# Side-chain swaps in a minibinder against a Vibrio phosphate-binding protein

A lone methionine, its hydrophobic side chain set among arginines and lysines, marks the site examined here on the phosphate ABC transporter substrate-binding protein from Vibrio. Facing it is a 71-residue minibinder with three helices. Both the structures and the outcomes are computed, so every change in binding is a prediction rather than a measurement.

Target sequence: MRLKVKGVYLSRLNYLCLLCLFSFQVTAYDYAIVSLNHDFPSLRSSQVKMLYRGRLTSISGTRTRLVDLPAVSNQREEFYLKILGKNPSQMNAIWARQSFSGKAKAPFELKTENPLDVIQWLNKHQNGIAYLPINNVTIDMNILYKTDN

Starting binder sequence: MTYDELEDLSDDVNLEVSRVFRELGLPDSGPTLADVVTSTFREIARASGEASEEEIERVAAQRSEDLREDQ

Predicted starting complex, target first:
């Protein structure tokens, strides 16, 4: 054993180096926009943003329906910030304006962020569009947009 | 005009210019589209007389970034 003080210091330094090596990336989720309609084309970022702001209500001439995670969902807030560039208050104001005008129908709000609830909703809405973490995307889903690292 | 109203205007310009590009057989994505959309947006927003140049440029810059993102 080295000097008690130096031994303790070296041991702490080794743990710090190991922690740095194992503290690789605090990863936020990557998200995908998906539908069970396989005729929908891939979307560009600007189209995704316009869709979730209610400015775009059809894809390739087919009217769409949106679903949203619950208001308390951390995934919803993260999706808003990473993909839409908006915080929840901004999104609430946007949809209050759009719904009042009658031009677009606000997203249907799920009761949970469970991927099974997203899938169940999509099965009931053939032209429905949802988002979820990429790791929860199933092989039956058409990926319209996804974040790249 | 507020930032949100300018953003709405830029969306309308994007949709209309994109429609025209598709009708002409031009790509409705990429830097050429981005340039036409942002130039048209600036012209309309400035002609309104109701928007600050700072807000116009902020929206135009964001729209250019969005439209140059190919996916």
């Amino acid at each position: 054993m080295r000097l008690k003080v130096k031994g303790v210091y070296l041991s702490r330094l080794n743990y710090l180096c190991l922690l740095c090596l194992f503290s690789f990336q605090v990863t936020a989720y990557d998200y995908a926009i998906v539908s069970l309609n396989h005729d929908f084309p891939s979307l560009r970022s600007s189209q995704v943003k316009m869709l979730y702001r209610g400015r775009l209500t059809s894809i390739s001439g087919t009217r769409t329906r949106l679903v949203d995670l619950p208001a308390v969902s951390n995934q919803r807030e993260e999706f808003y910030l990473k993909i839409l560039g908006k915080n929840p208050s901004q999104m609430n104001a946007i949809w209050a304006r759009q719904s009042f005008s009658g031009k677009a129908k606000a997203p249907f709000e799920l009761k949970t962020e469970n991927p099974l609830d997203v899938i169940q909703w999509l099965n009931k809405h053939q032209n429905g569009i949802a988002y979820l973490p990429i790791n929860n995307v199933t092989i039956d889903m058409n990926i319209l947009y996804k974040t790249d690292n | 005009m507020t930032y949100d109203e300018l953003e709405d205007l830029s969306d309308d310009v994007n949709l209309e210019v994109s429609r025209v590009f598709r009708e002409l057989g031009l790509p409705d994505s990429g830097p050429t589209l981005a340039d036409v959309v942002t130039s048209t947006f600036r012209e309309i927003a400035r002609a309104s007389g109701e928007a600050s140049e700072e807000e116009i440029e902020r929206v135009a810059a964001q729209r250019s970034e969005d439209l140059r993102e190919d996916q």

In the starting model, binder helix 1 presents D4, E7, D8, D11 and D12 to the target's R53, R55, K86 and R97, while binder L15 rests on the methionine, M50. The binder's loop residues D28 and S29 meet target R44, and helix 3 runs past target S45, S46 and K49. Each round alters the running best, initially this design, and is compared with it. All swaps are in the binder.

## Round 1: D11N and L15I

With D11N and L15I together in helix 1, the design is predicted to bind worse. Binder D11 lies against target M50 and R55 and forms a salt bridge with R53, while binder L15 also touches M50. Asparagine removes the charge, and isoleucine moves a branch toward the backbone. Either could spoil the fit, but the variant has no reliable pose and the two effects cannot be separated.

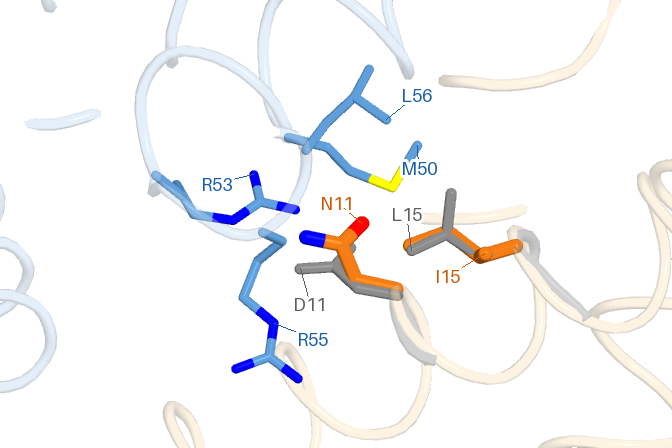
D11N and L15I laid onto the earlier pose, with old side chains in gray, new ones in orange and target M50, R53, R55 and L56 in blue. In every panel, a dashed line is a polar contact in that particular model; the text goes by what most predictions agree on, which may be fewer bonds.

## Round 2: Q62V

The swap Q62V in helix 3 weakens the modelled interaction. The glutamine only grazes target K49, and the valine variant cannot be placed with confidence. With so little contact to lose, the cost may come from putting a hydrophobic, β-branched residue, a relatively poor helix former, at a polar helical position.

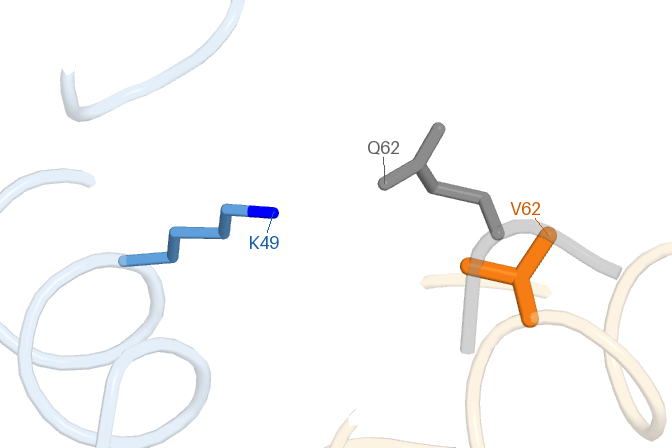
Q62V beside target K49.

## Round 3: D8P and L67G

Combining D8P in helix 1 with L67G in helix 3 gives worse predicted binding. Binder D8 leans on target R55 and pairs with R97, whereas binder L67 just brushes target S46. No dependable pose emerges afterwards. Proline removes the acid, and both proline and glycine tend to destabilize helices, so either swap could be responsible.

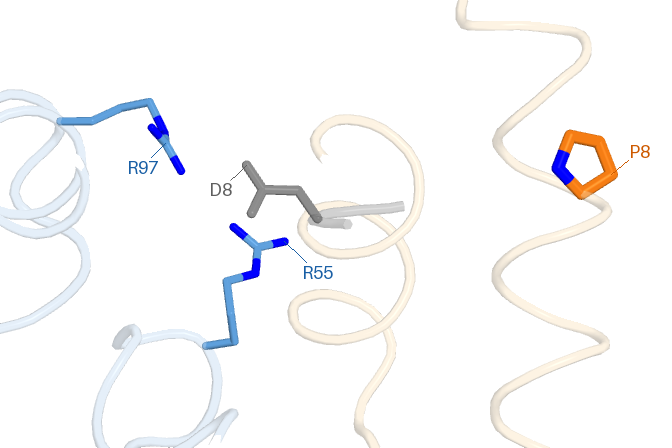
D8P superimposed on the earlier pose, with target R55 and R97.

## Round 4: Q62E

With Q62E, the design is predicted to bind better, and it becomes the running best. Direct contacts do not explain the gain, since the glutamine hardly reaches target K49 and the glutamate has no lasting partner on the target. One inference fits both swaps at this position: glutamate suits a helix and adds negative charge near a positive surface, while valine does neither. Q62E is carried forward.

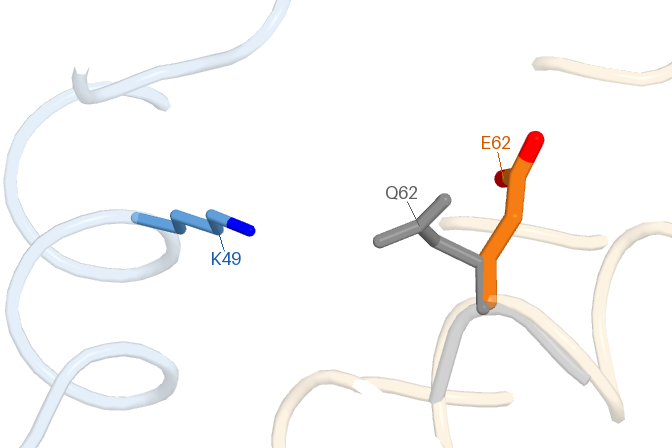
Q62E beside target K49.

## Round 5: D8Y

The modelled interaction gets much weaker with D8Y. In the running best, binder D8 lies against target R55 and forms salt bridges with both R55 and R97; with tyrosine, the binder's placement is uncertain. A bulky neutral ring is probably a poor substitute for a compact acid between arginines. Loss of that charge is also something this swap shares with D8P.

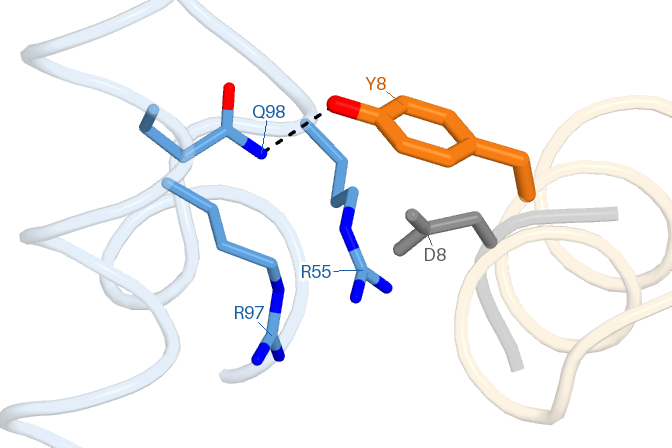
D8Y with target R55, R97 and Q98.

## Round 6: T40V

The T40V variant, altered in helix 2, is predicted to bind far worse. Binder T40 makes no persistent contact with the target, and the variant yields no trustworthy pose, so the interface offers no explanation. Valine has nearly the shape of threonine but lacks its hydroxyl, which may matter within the binder's own fold.

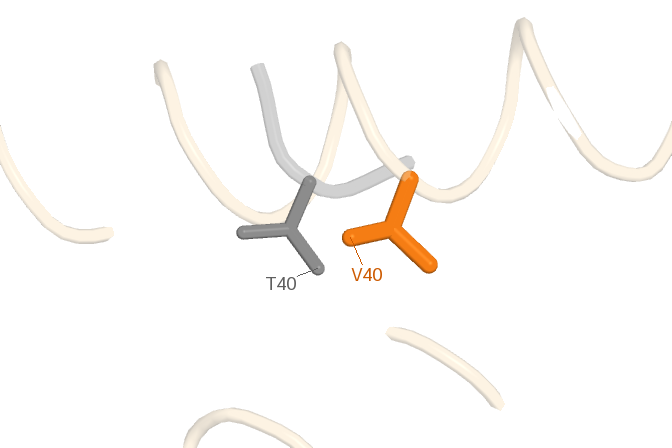
T40V, with no target residue near enough to be drawn.

## Round 7: D28I

Placing D28I in the loop after helix 1 makes the modelled interaction much weaker. Binder D28 forms a salt bridge with target R44, which isoleucine cannot reproduce, and the variant has no well-defined position on the target. The charge pair plausibly helps anchor this loop.

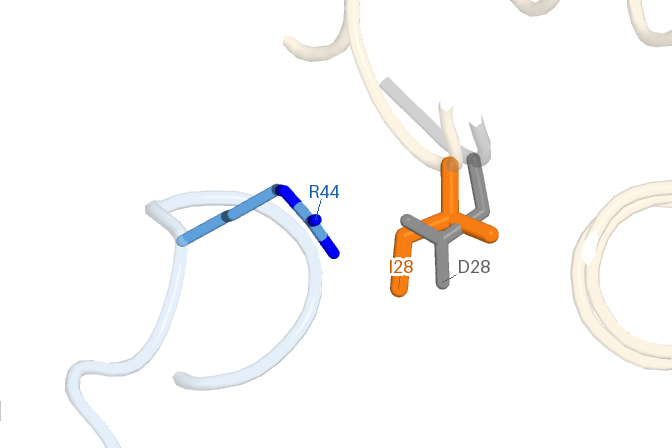
D28I overlaid on the earlier pose, next to target R44.

## Round 8: D28K and L67F

Predicted binding is far worse when D28K and L67F are made together. Lysine puts a positive charge where binder D28 pairs with target R44, and phenylalanine enlarges a helix 3 residue that only skims target S46. The new contacts cannot be assigned reliably. Losing the acid would be consistent with D28I, although a contribution from L67F cannot be excluded.

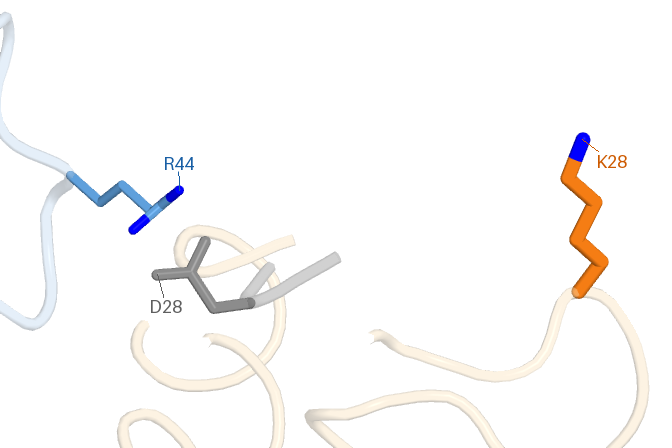
D28K laid onto the earlier pose, next to target R44.

## Round 9: D4E and E7K

The helix 1 pair D4E and E7K greatly weakens the modelled interaction. In the running best, binder D4 is only marginally in touch with target R97, but binder E7 rests on target R53 and forms salt bridges with R53 and K86. The variant lacks a credible pose. D4E keeps its charge while E7K reverses one among basic neighbours, making E7K the likelier cause, though neither is tested alone.

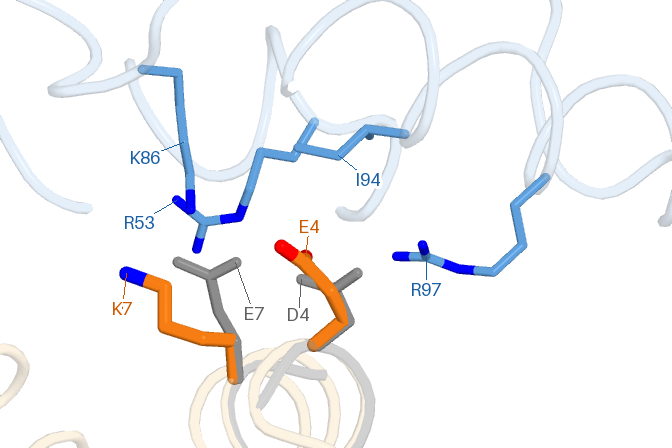
E7K and D4E superimposed on the earlier pose, with target R53, K86, I94 and R97.

## Round 10: L15W

With L15W in helix 1, the binder is predicted to bind much worse. Leucine makes a hydrophobic contact with target M50, whereas the tryptophan variant cannot be positioned reliably. Both side chains are hydrophobic, so shape is the more probable difficulty: a broad, rigid indole may not fit beside target M50, R55 and L56.

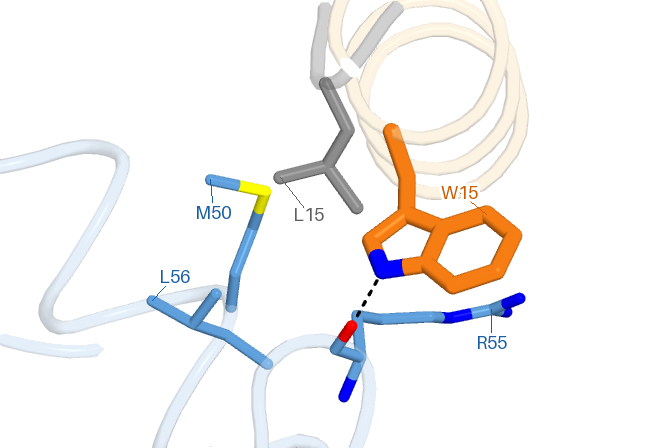
L15W with target M50, R55 and L56.

## Round 11: D12E

Lengthening a helix 1 acid through D12E makes the modelled interaction weaker. Binder D12 forms a salt bridge with target R55, and with glutamate the arrangement of the complex becomes uncertain. Because the charge is unchanged, the result suggests that the reach of the carboxylate matters here.

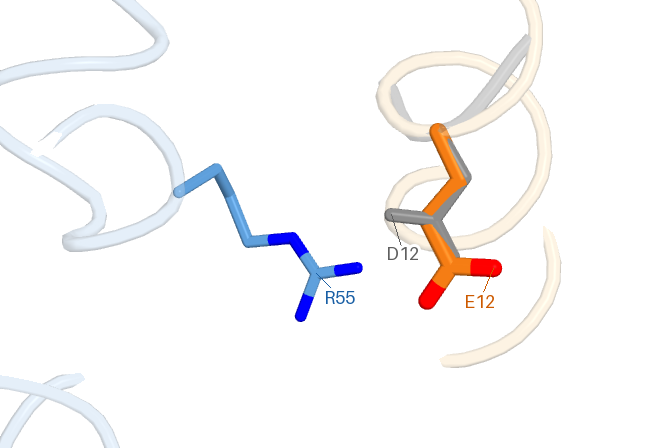
D12E overlaid on the earlier pose, beside target R55.

## Round 12: D12T

At the same position, D12T is predicted to bind worse. The salt bridge to target R55 disappears, threonine finds no stable contact, and the binder adopts a different pose. Taken with D12E, this suggests that the position needs both a negative charge and a short side chain, since each replacement offers only one of these.

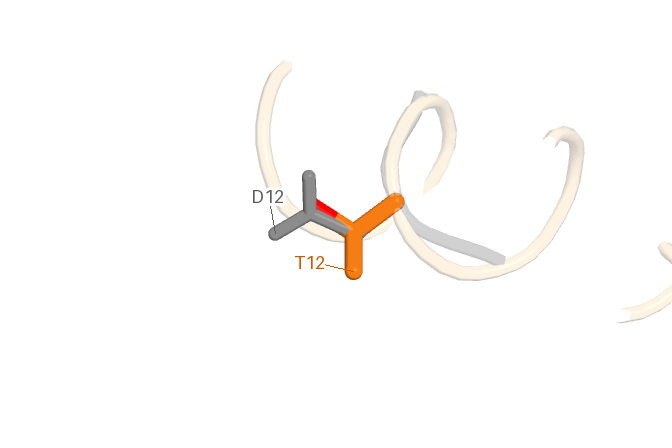
D12T with the old binder laid onto the new pose and no target residue close enough to be drawn.

## Round 13: E55A and D66E

The helix 3 swaps E55A and D66E make the modelled interaction much stronger, and both join Q62E in the running best. Binder position 55 has no sustained target contact before or after. At position 66, the side chain still lies against target K49, but its salt bridge moves from K49 to R53.

Other contacts shift too. Binder E7 loses its salt bridge to target R53, binder D4 settles against target R97, and binder D70 now rests on target S46 and hydrogen-bonds to its backbone. The longer acid may let the end of helix 3 sit more favorably, while alanine may stabilize the helix. Neither swap is isolated, so the gain belongs to the pair.

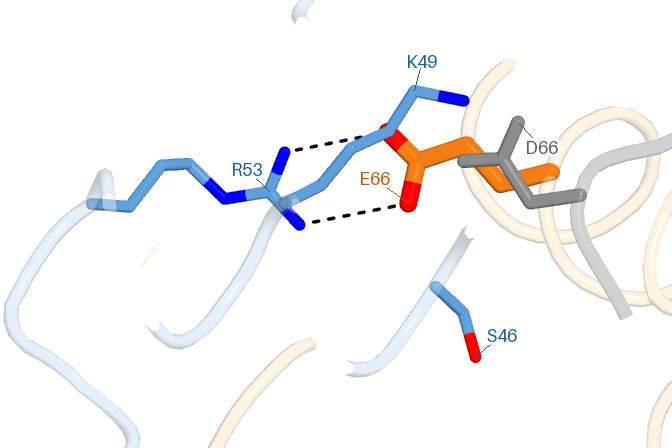
D66E with target S46, K49 and R53.

## Round 14: R63L

The R63L variant, changed in helix 3, is predicted to bind far worse. Binder R63 sits close to target R53, so removing it might be expected to relieve repulsion, yet the leucine variant has no convincing pose. The contacts do not account for this. The arginine may support the acidic binder's own structure in a way that outweighs the nearby like charge.

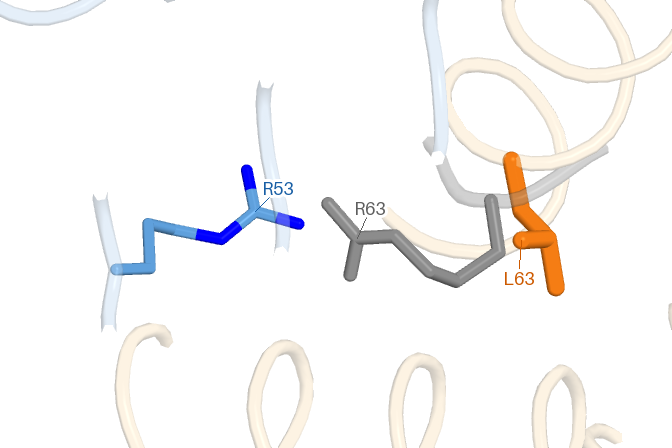
R63L beside target R53.

## Round 15: L15Y

Introducing L15Y weakens the modelled interaction sharply. The leucine sits on target M50, while tyrosine leaves the binding geometry unresolved. Tyrosine and tryptophan both point to a poor tolerance for large aromatic rings. A preference for leucine's particular shape would also fit the isoleucine variant, although that one carries a second swap.

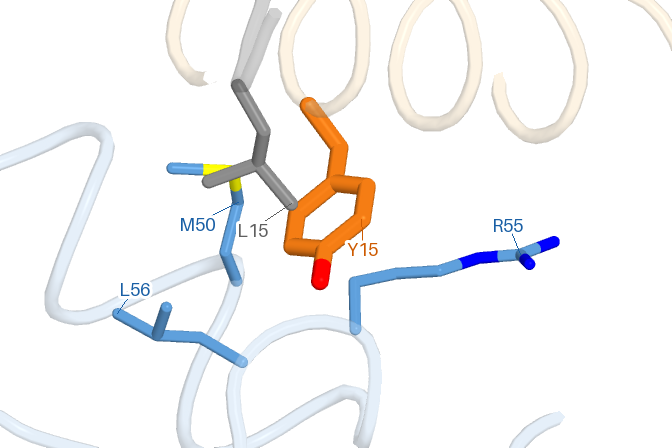
L15Y with target M50, R55 and L56.

## Round 16: A61R

With A61R in helix 3, predicted binding is much worse. The alanine has no regular target contact and the variant cannot be placed securely, so no specific lost interaction explains the result. Arginine could crowd the binder's own helices or reduce its overall attraction to a basic site.

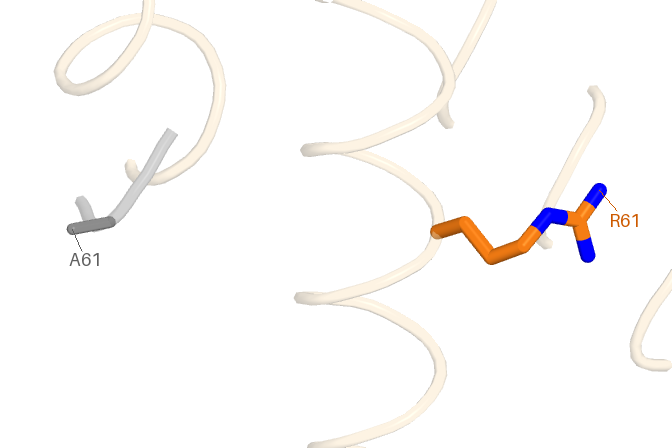
A61R superimposed on the earlier pose, with no target residue near enough to be drawn.

## Round 17: D70E

Near the end of helix 3, D70E gives a design predicted to bind far better, and the swap is kept in the running best. Binder D70 already forms a salt bridge with target R44 and hydrogen-bonds to the backbone of S45 and S46 and to the S46 side chain. Glutamate preserves these bonds and still lies along R44, though it no longer nestles against S46.

Elsewhere, binder E7 regains its salt bridge to target R53, while binder E66 switches from target R53 to K49 and comes to rest on S46. Binder D4 loses its packing against target R97. The extra methylene may let position 70 keep its hold while the other acids spread more favorably across their basic partners.

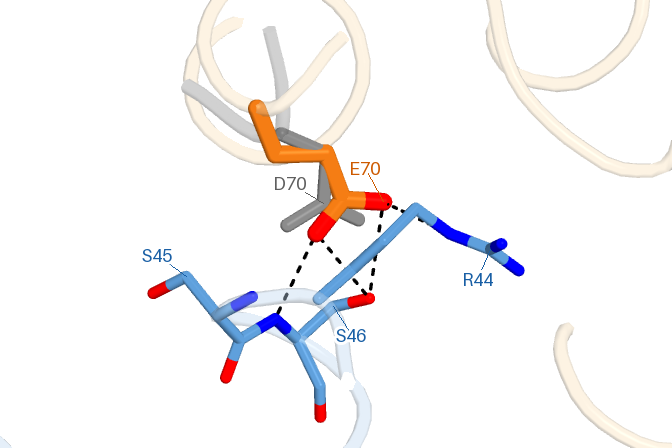
D70E with target R44, S45 and S46.

## Round 18: S29R

The loop swap S29R makes the modelled interaction much weaker. Binder S29 lies against target R44, and arginine keeps that contact but brings its own positive charge close. Repulsion is the likely cost, particularly since target R44 is also the partner of binder D28 and E70.

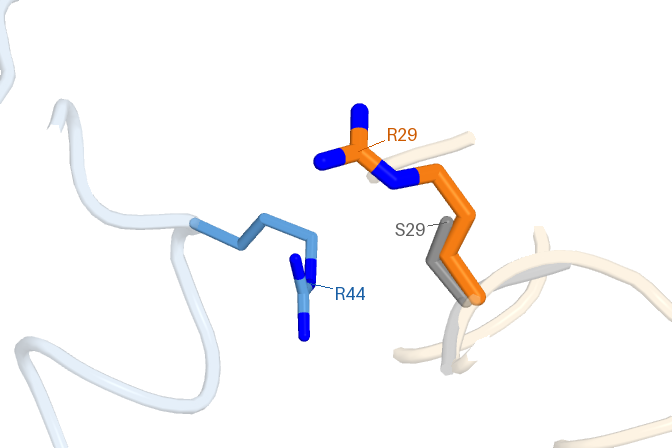
S29R beside target R44.

## The design with E55A, Q62E, D66E and D70E

The overall best is the design from round 17. It is predicted to bind far better than the starting design, and its interface is modelled with confidence.

Final binder sequence: MTYDELEDLSDDVNLEVSRVFRELGLPDSGPTLADVVTSTFREIARASGEASEEAIERVAAERSEELREEQ

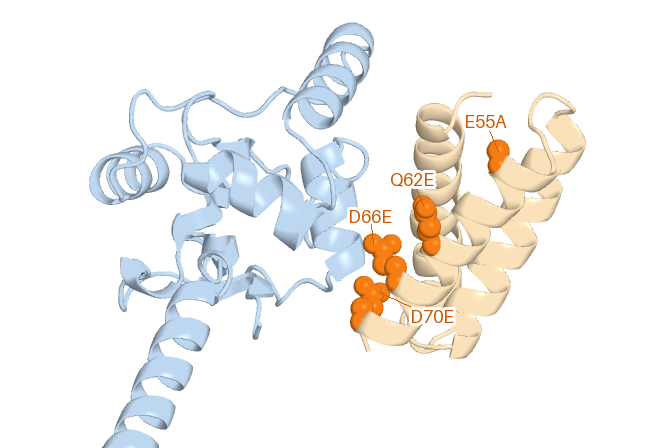
The whole final complex, with the target in pale blue, the binder in pale orange and the side chains changed by E55A, Q62E, D66E and D70E as orange spheres.

## What this target wants from a binder

The predictions favor acids of suitable length around a small hydrophobic contact. On binder helix 1, D4 pairs with target R97, E7 with R53 and K86, D8 with R55 and R97, D11 with R53, and D12 with R55. Binder D11, N14 and L15 cover target M50, with leucine preferred to large aromatics at position 15. In the loop, an acid at 28 and a small neutral residue at 29 suit target R44.

The preferred length depends on the position. The models favor aspartate at binder position 12 but glutamate at 70, where it engages target R44, S45 and S46. Binder E66, facing target K49, is favored in combination with A55, and binder E62 helps without any steady contact.

The predictions argue against removing the interface acids, adding positive charge, or putting proline or glycine in the helices. They also favor keeping binder T40, A61 and R63, whose replacement greatly weakens the modelled interaction even though none shows a steady, favorable contact with the target.